The target is the transcriptional regulator TetR C-terminal Firmicutes type domain-containing protein from Bacillales.

Target sequence: MWFEYFKEHKPFFASLFRSNSTLSFQKKFLTFIMGELEKKLNTNTSVNKNIDTHIVLKFLGTAVMGILESYVLDEIDNDVEYVATQVGELMRRNI

Starting nanobody, numbered sequentially along the chain: EVQLVESGGGLVQTGGSLRLSCTASGSLSSLINVGWYRQVPGTQYELVAGIFDYSSPQYEDSVKGRFTISRDNAKNTLYLQMNSLKPEDTGMYYCAGLDSKTFKVSWGQGTQVTVSS

Computed backbone of the complex, before any changes:
Amino acid sequence: MWFEYFKEHKPFFASLFRSNSTLSFQKKFLTFIMGELEKKLNTNTSVNKNIDTHIVLKFLGTAVMGILESYVLDEIDNDVEYVATQVGELMRRNI
Amino acid sequence: EVQLVESGGGLVQTGGSLRLSCTASGSLSSLINVGWYRQVPGTQYELVAGIFDYSSPQYEDSVKGRFTISRDNAKNTLYLQMNSLKPEDTGMYYCAGLDSKTFKVSWGQGTQVTVSS
Repeated sequence: MWFEYFKEHKPFFASLFRSNSTLSFQKKFLTFIMGELEKKLNTNTSVNKNIDTHIVLKFLGTAVMGILESYVLDEIDNDVEYVATQVGELMRRNI
Repeated sequence: EVQLVESGGGLVQTGGSLRLSCTASGSLSSLINVGWYRQVPGTQYELVAGIFDYSSPQYEDSVKGRFTISRDNAKNTLYLQMNSLKPEDTGMYYCAGLDSKTFKVSWGQGTQVTVSS
């Protein structure tokens, strides 16, 4: 889902991650990712039940953003389906 | 959602100039990190020039000193002034920007630039 979108717009996002003004973009992007993750997070039944929700979202959001950046910049496997599957499994183990 | 429409492409000889325009259907100021991209058929898009987070414009090395990006929010338009054109500048030119609220990318449909020897 998200990885397919970043593949579709890869040149645009690559230029954003490489730009001199990336800090402002990265903060906005992280906030966006955390909001999306919050929609899927079930703290009552998850492995993170007794952990501060904001910390969980920040932890997971930062990790996802880092992997998206590495994918877009060709620093990891370019097969979008493989990367999405690996990240999805990591998320299932931690939420 | 903002729609973008490019214009100003065409056929020009080496050393010539063109000015591309990208007009937004909504407010251009609602888009952040606006830029011009180009593609030679069968290749990936590459950034030509961008204005990211309202900072100084950024340019691909091969166009520095020849191309100038600018935006006019009152006219809702992003411009690319292209001087000293070379055959390797030939390609389809697109404008793109990011909606700051939805994080959706808007792309124009493109305008062809062809530079003959």

Every structure, gain, loss and neutral result described here is computed rather than measured.

## Variant 1: S55V

The binder's S55, in CDR2, only grazes target S21. With S55V, is the binder predicted to become less sticky?

No, it is about as sticky as the starting design. V55 makes no lasting contact, which suggests that little depends on this side chain here. The edit is dropped.

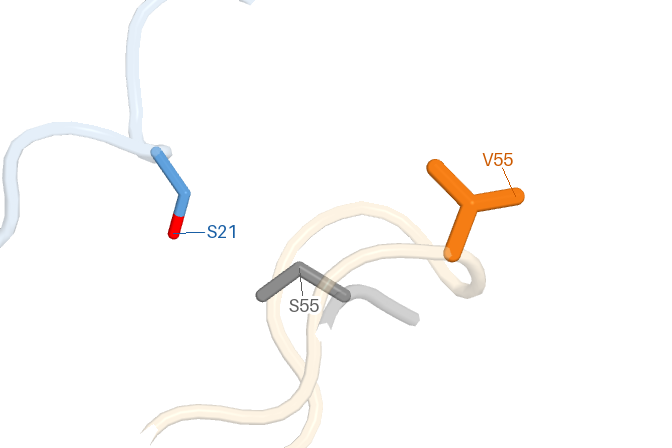
S55V beside target S21, with the old side chain gray, the new one orange and the target blue. Each close-up shows one of several predicted models, with close polar atoms joined by dashes; the text follows the consensus of the predictions, so the two can differ.

## Variant 2: S100E

The binder's S100, in CDR3, has no stable partner on the target. How does S100E alter recognition?

Predicted recognition improves. E100 forms a salt bridge with target K28, probably because the longer, negatively charged glutamate reaches a positive charge that serine cannot. This variant becomes the current lead.

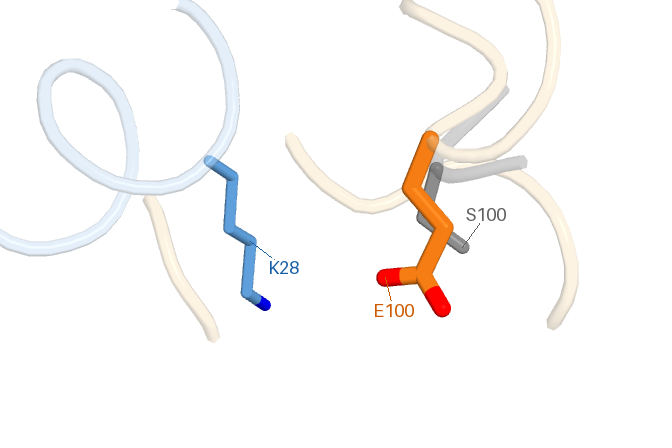
S100E with target K28.

## Variant 3: V105I

In CDR3, binder V105 rests against target H9, F12 and F13 and makes a backbone hydrogen bond to target Y5. Would V105I strengthen binding?

No, predicted binding stays about the same, and the current lead stands. I105 keeps those contacts and adds packing against Y5, while other contacts come and go. The site seems to accept a slightly larger hydrophobic group without rewarding it.

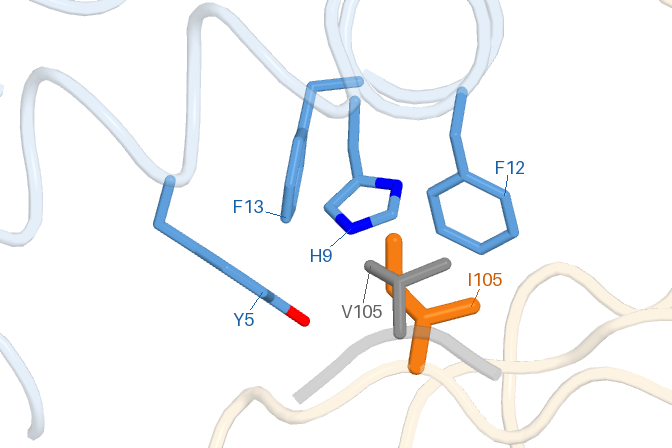
V105I among target Y5, H9, F12 and F13.

## Variant 4: D53M

Binder D53, in CDR2, touches target S24 and hydrogen-bonds to its backbone. Before D53M goes on an order sheet, does it hurt binding?

No, it is predicted to be essentially neutral, and D53 stays. Methionine gives up the hydrogen bond but lies against target S24 and K28. Elsewhere, binder F103 gains a backbone hydrogen bond to target Y5, and binder Q58 loses its bond to target S19. These changes may cancel out.

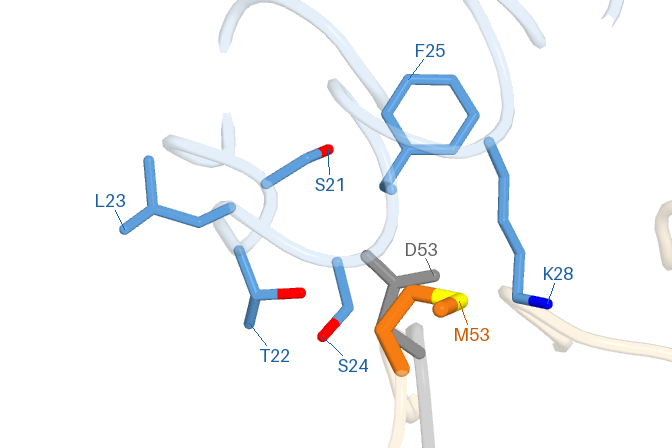
D53M near target S24, F25 and K28.

## Variant 5: V105R

Binder V105 sits against the rings of target H9, F12 and F13, its backbone bonded to Y5. With V105R, does the binder become less sticky?

Yes, it is predicted to be far less sticky, and the edit is dropped. No reliable bound arrangement emerges. A long, charged arginine probably fits poorly among these aromatic side chains.

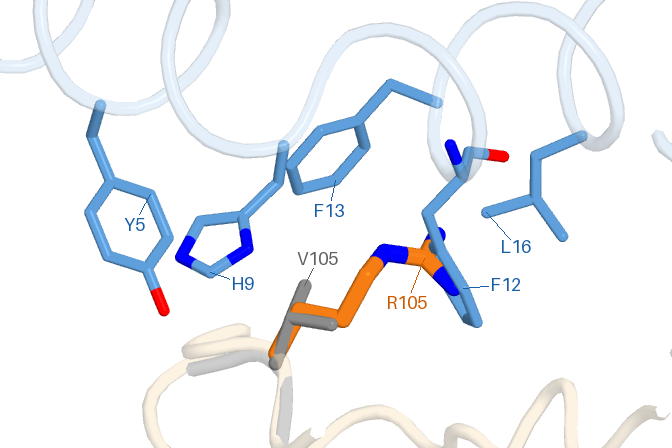
V105R laid onto the earlier design's pose, with target Y5, H9, F12, F13 and L16.

## Variant 6: N33H

In CDR1, binder N33 leans on target L16. How does N33H change the way the binder recognises the target?

Modelled recognition improves. H33 keeps L16 and also reaches target F12, so its ring may cover this hydrophobic surface better. Binder F103 gains a backbone hydrogen bond to target Y5, while binder D53 loses its packing against target S24. The current lead is now S100E+N33H.

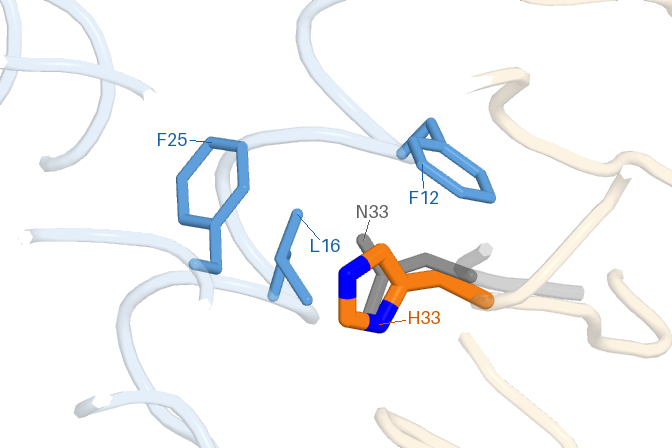
N33H with target F12, L16 and F25.

## Variant 7: L98R

Binder L98, in CDR3, nestles against target F12 and F25. If the binder carried L98R, would binding get stronger?

No, it is predicted to weaken sharply, so L98 stays. The complex cannot be modelled with confidence. A likely cause is the cost of burying a charge where leucine meets two phenylalanines.

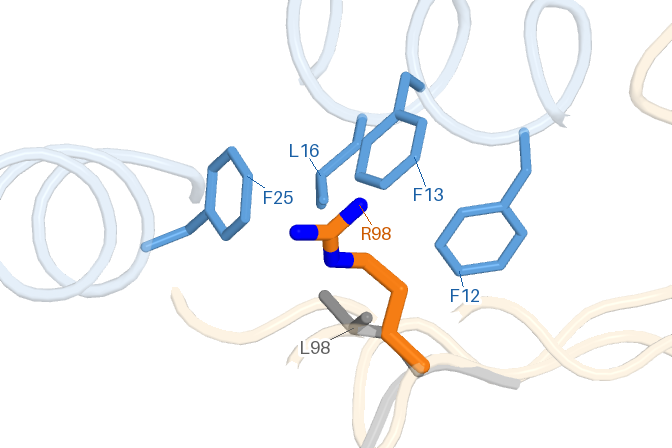
L98R laid onto the earlier design's pose, with target F12, F13, L16 and F25.

## Variant 8: F103G

Binder F103, in CDR3, contacts target F25, F29 and F32, and its backbone hydrogen-bonds to target Y5. Does F103G hurt binding?

Yes, predicted binding suffers, and the edit is dropped. Glycine preserves the backbone bond but loses the packing against those phenylalanines. The ring therefore seems to supply a grip that the backbone alone cannot.

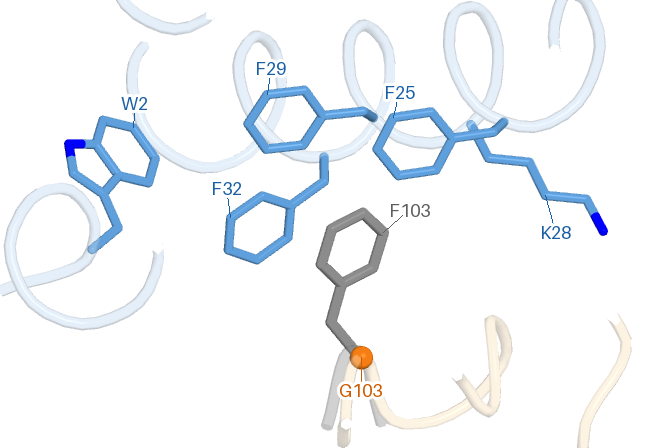
F103G near target F25, F29 and F32.

## Variant 9: V105L

Binder V105 still touches target H9, F12 and F13 and bonds to Y5. Does V105L make the binder less sticky?

No, it is predicted to be about equally sticky, and valine stays. L105 retains the backbone bond and the contacts with H9 and F12, but loses F13. Hydrophobic character appears to matter more here than exact branching.

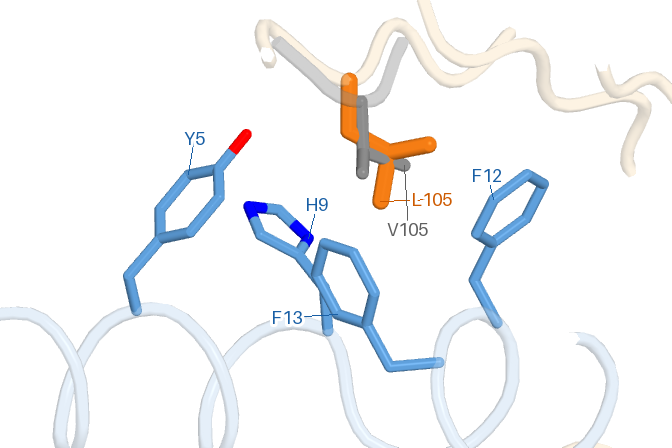
V105L among target Y5, H9, F12 and F13.

## Variant 10: F52S

In CDR2, binder F52 lies across target S15, L16 and S19. How does F52S alter recognition?

Predicted recognition worsens, so the current lead stands. S52 only brushes target L16, S19 and S21. The small serine probably gives up the ring's packing without supplying anything in return.

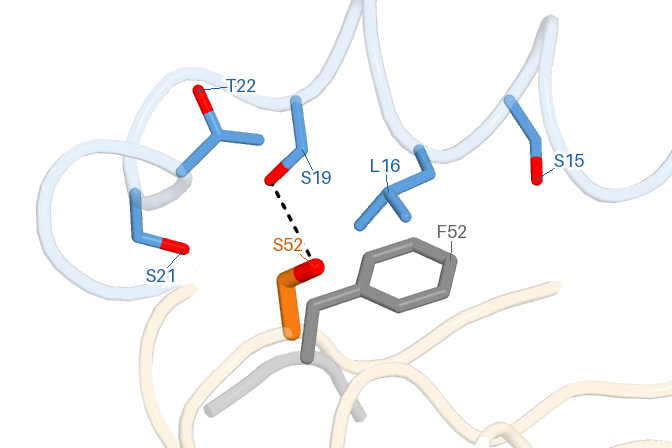
F52S with target S15, L16, S19 and S21.

## Variant 11: L98K

Binder L98 makes hydrophobic contact with target F12 and F25. Would L98K make binding stronger?

No, computed binding is far weaker, and the edit is dropped. The binder adopts a different pose, in which K98 touches target K49 and hydrogen-bonds to target T53 and the backbone of N48 and I51. As with arginine, the original site seems to reject a positive charge, and the new bonds do not make up for it.

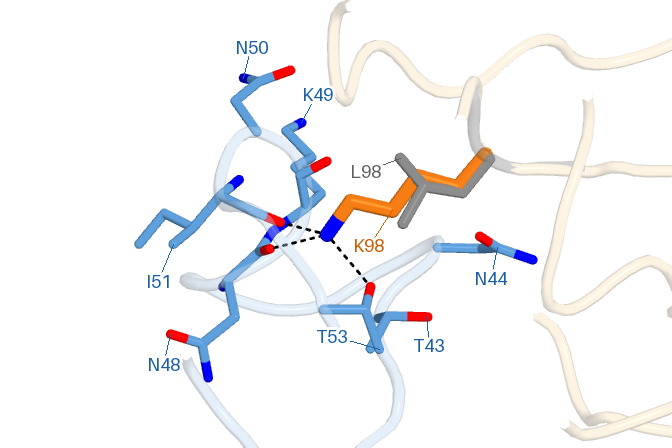
L98K with the old binder laid onto the new pose, near target N48, K49, I51 and T53.

## Variant 12: A96V

Binder A96, in CDR3, sits against target F12. Before anyone orders A96V, does it hurt binding?

Yes, binding is predicted to suffer, so alanine stays. V96 still touches F12, but binder W107 no longer does. The bulkier valine may crowd the tryptophan away from their shared partner.

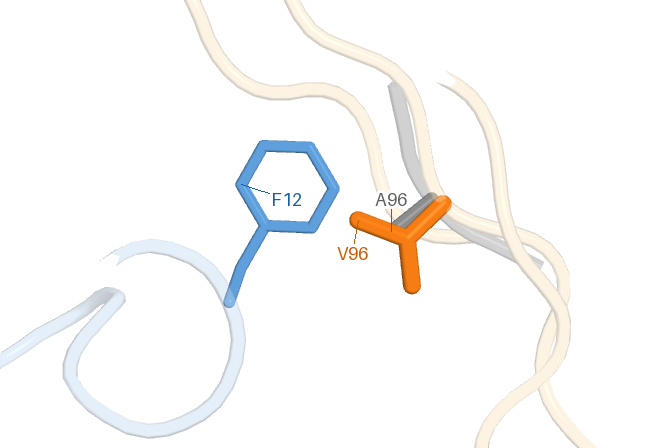
A96V beside target F12.

## Variant 13: F52E

Binder F52 covers target S15, L16 and S19. With F52E, does the binder become less sticky?

No, modelled stickiness is about the same, and F52 stays. E52 hydrogen-bonds to target S21. Binder H33 gains packing and a hydrogen bond with target S15, plus a bond to the backbone of target L16. These polar contacts may compensate for the lost ring.

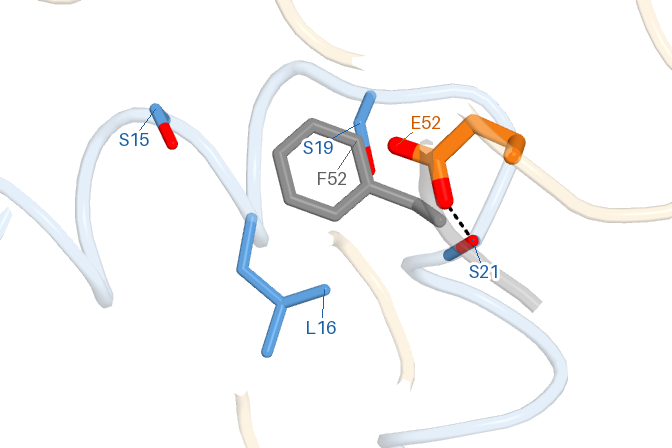
F52E with target S15, L16, S19 and S21.

## Variant 14: V105R

With N33H now in place, binder V105 still meets target Y5, H9, F12 and F13. How does V105R alter recognition in this setting?

Predicted recognition again worsens greatly, with no dependable pose, and the edit is dropped. H33 apparently does not relieve the mismatch between arginine and this aromatic patch.

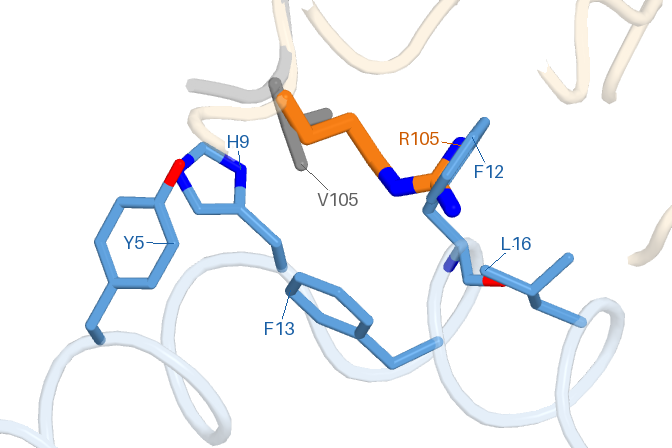
V105R laid onto the earlier design's pose, near target Y5, H9, F12 and F13.

## Variant 15: Y54G

Binder Y54, in CDR2, makes no sustained contact with the target. Would Y54G strengthen binding?

Yes, predicted binding gets stronger, and the current lead becomes S100E+N33H+Y54G. G54 has no stable contact either, but binder F52 moves from target S15, L16 and S19 to S21, S24 and F25. In the binder's framework, Q44 now touches target P11, while Y45 rests on target F12 and hydrogen-bonds to its backbone. Glycine's flexibility may let the binder settle differently, though no direct contact explains the gain.

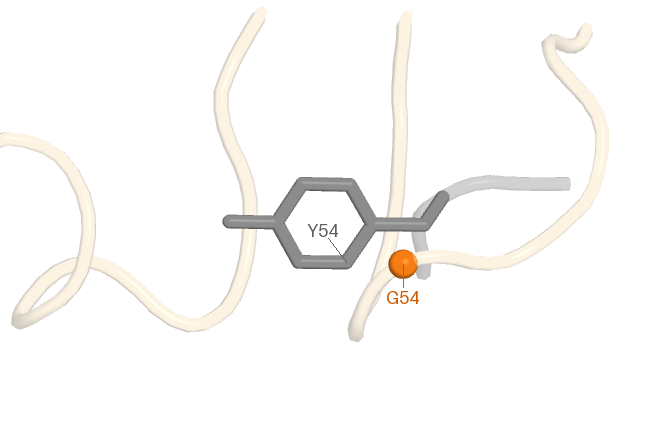
Y54G, with no target residue close enough to be drawn.

## Variant 16: F52L

Binder F52 now lies against target S21, S24 and F25. Does F52L hurt binding?

Yes, predicted binding suffers badly, and the edit is dropped. L52 touches only target S19, and the newly gained contacts of binder Q44 and Y45 disappear. The ring may support this shifted arrangement in a way that leucine cannot.

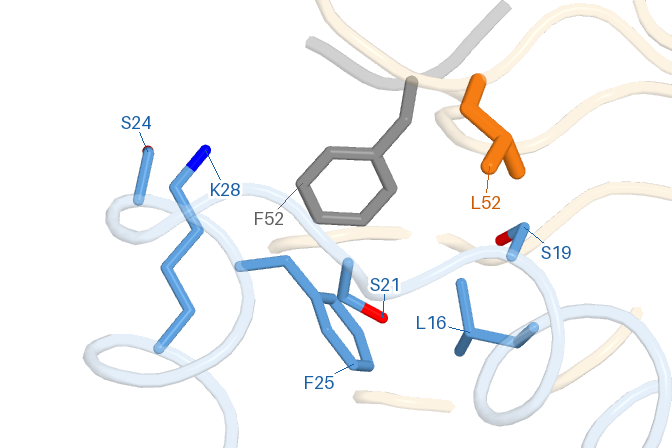
F52L near target S19, S21, S24 and F25.

## The final design

The best design is S100E+N33H+Y54G, predicted to bind far better than the start, with a confidently modelled interface.

Final sequence: EVQLVESGGGLVQTGGSLRLSCTASGSLSSLIHVGWYRQVPGTQYELVAGIFDGSSPQYEDSVKGRFTISRDNAKNTLYLQMNSLKPEDTGMYYCAGLDEKTFKVSWGQGTQVTVSS

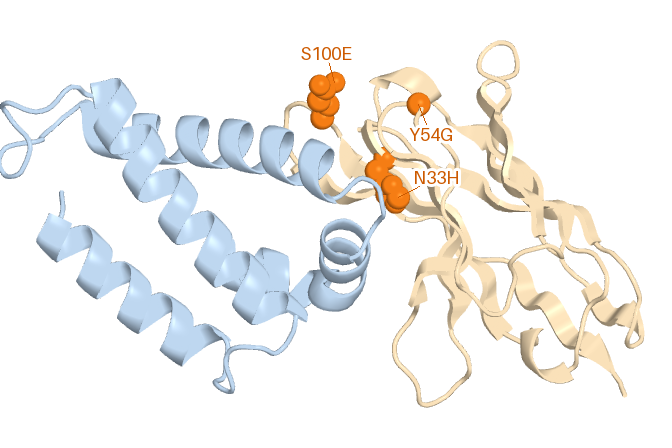
The final complex, with the target pale blue, the binder pale orange and the edited positions N33H, Y54G and S100E as orange spheres.

## What this target wants

The predictions favor hydrophobic cover for the target's aromatic helical surface. In the binder's CDR3, that means leucine at 98 against target F12 and F13, an aromatic ring at 103 against target F25, F29 and F32, and valine, isoleucine or leucine at 105. The backbones of binder 103 and 105 bond to target Y5.

Around target F12, they favor histidine at binder 33 and a small alanine at 96, alongside the binder's unedited framework residues Y37, Y45 and W107. Glutamate at binder 100 pairs with target K28, and glycine at 54 seems to help indirectly. Binder 52 suits phenylalanine, although glutamate does about as well before Y54G is added.

The edits to avoid in the binder, by these predictions, are a positive charge at 98 or 105, extra bulk at 96, loss of the ring at 103, and serine or leucine at 52 in the settings tried.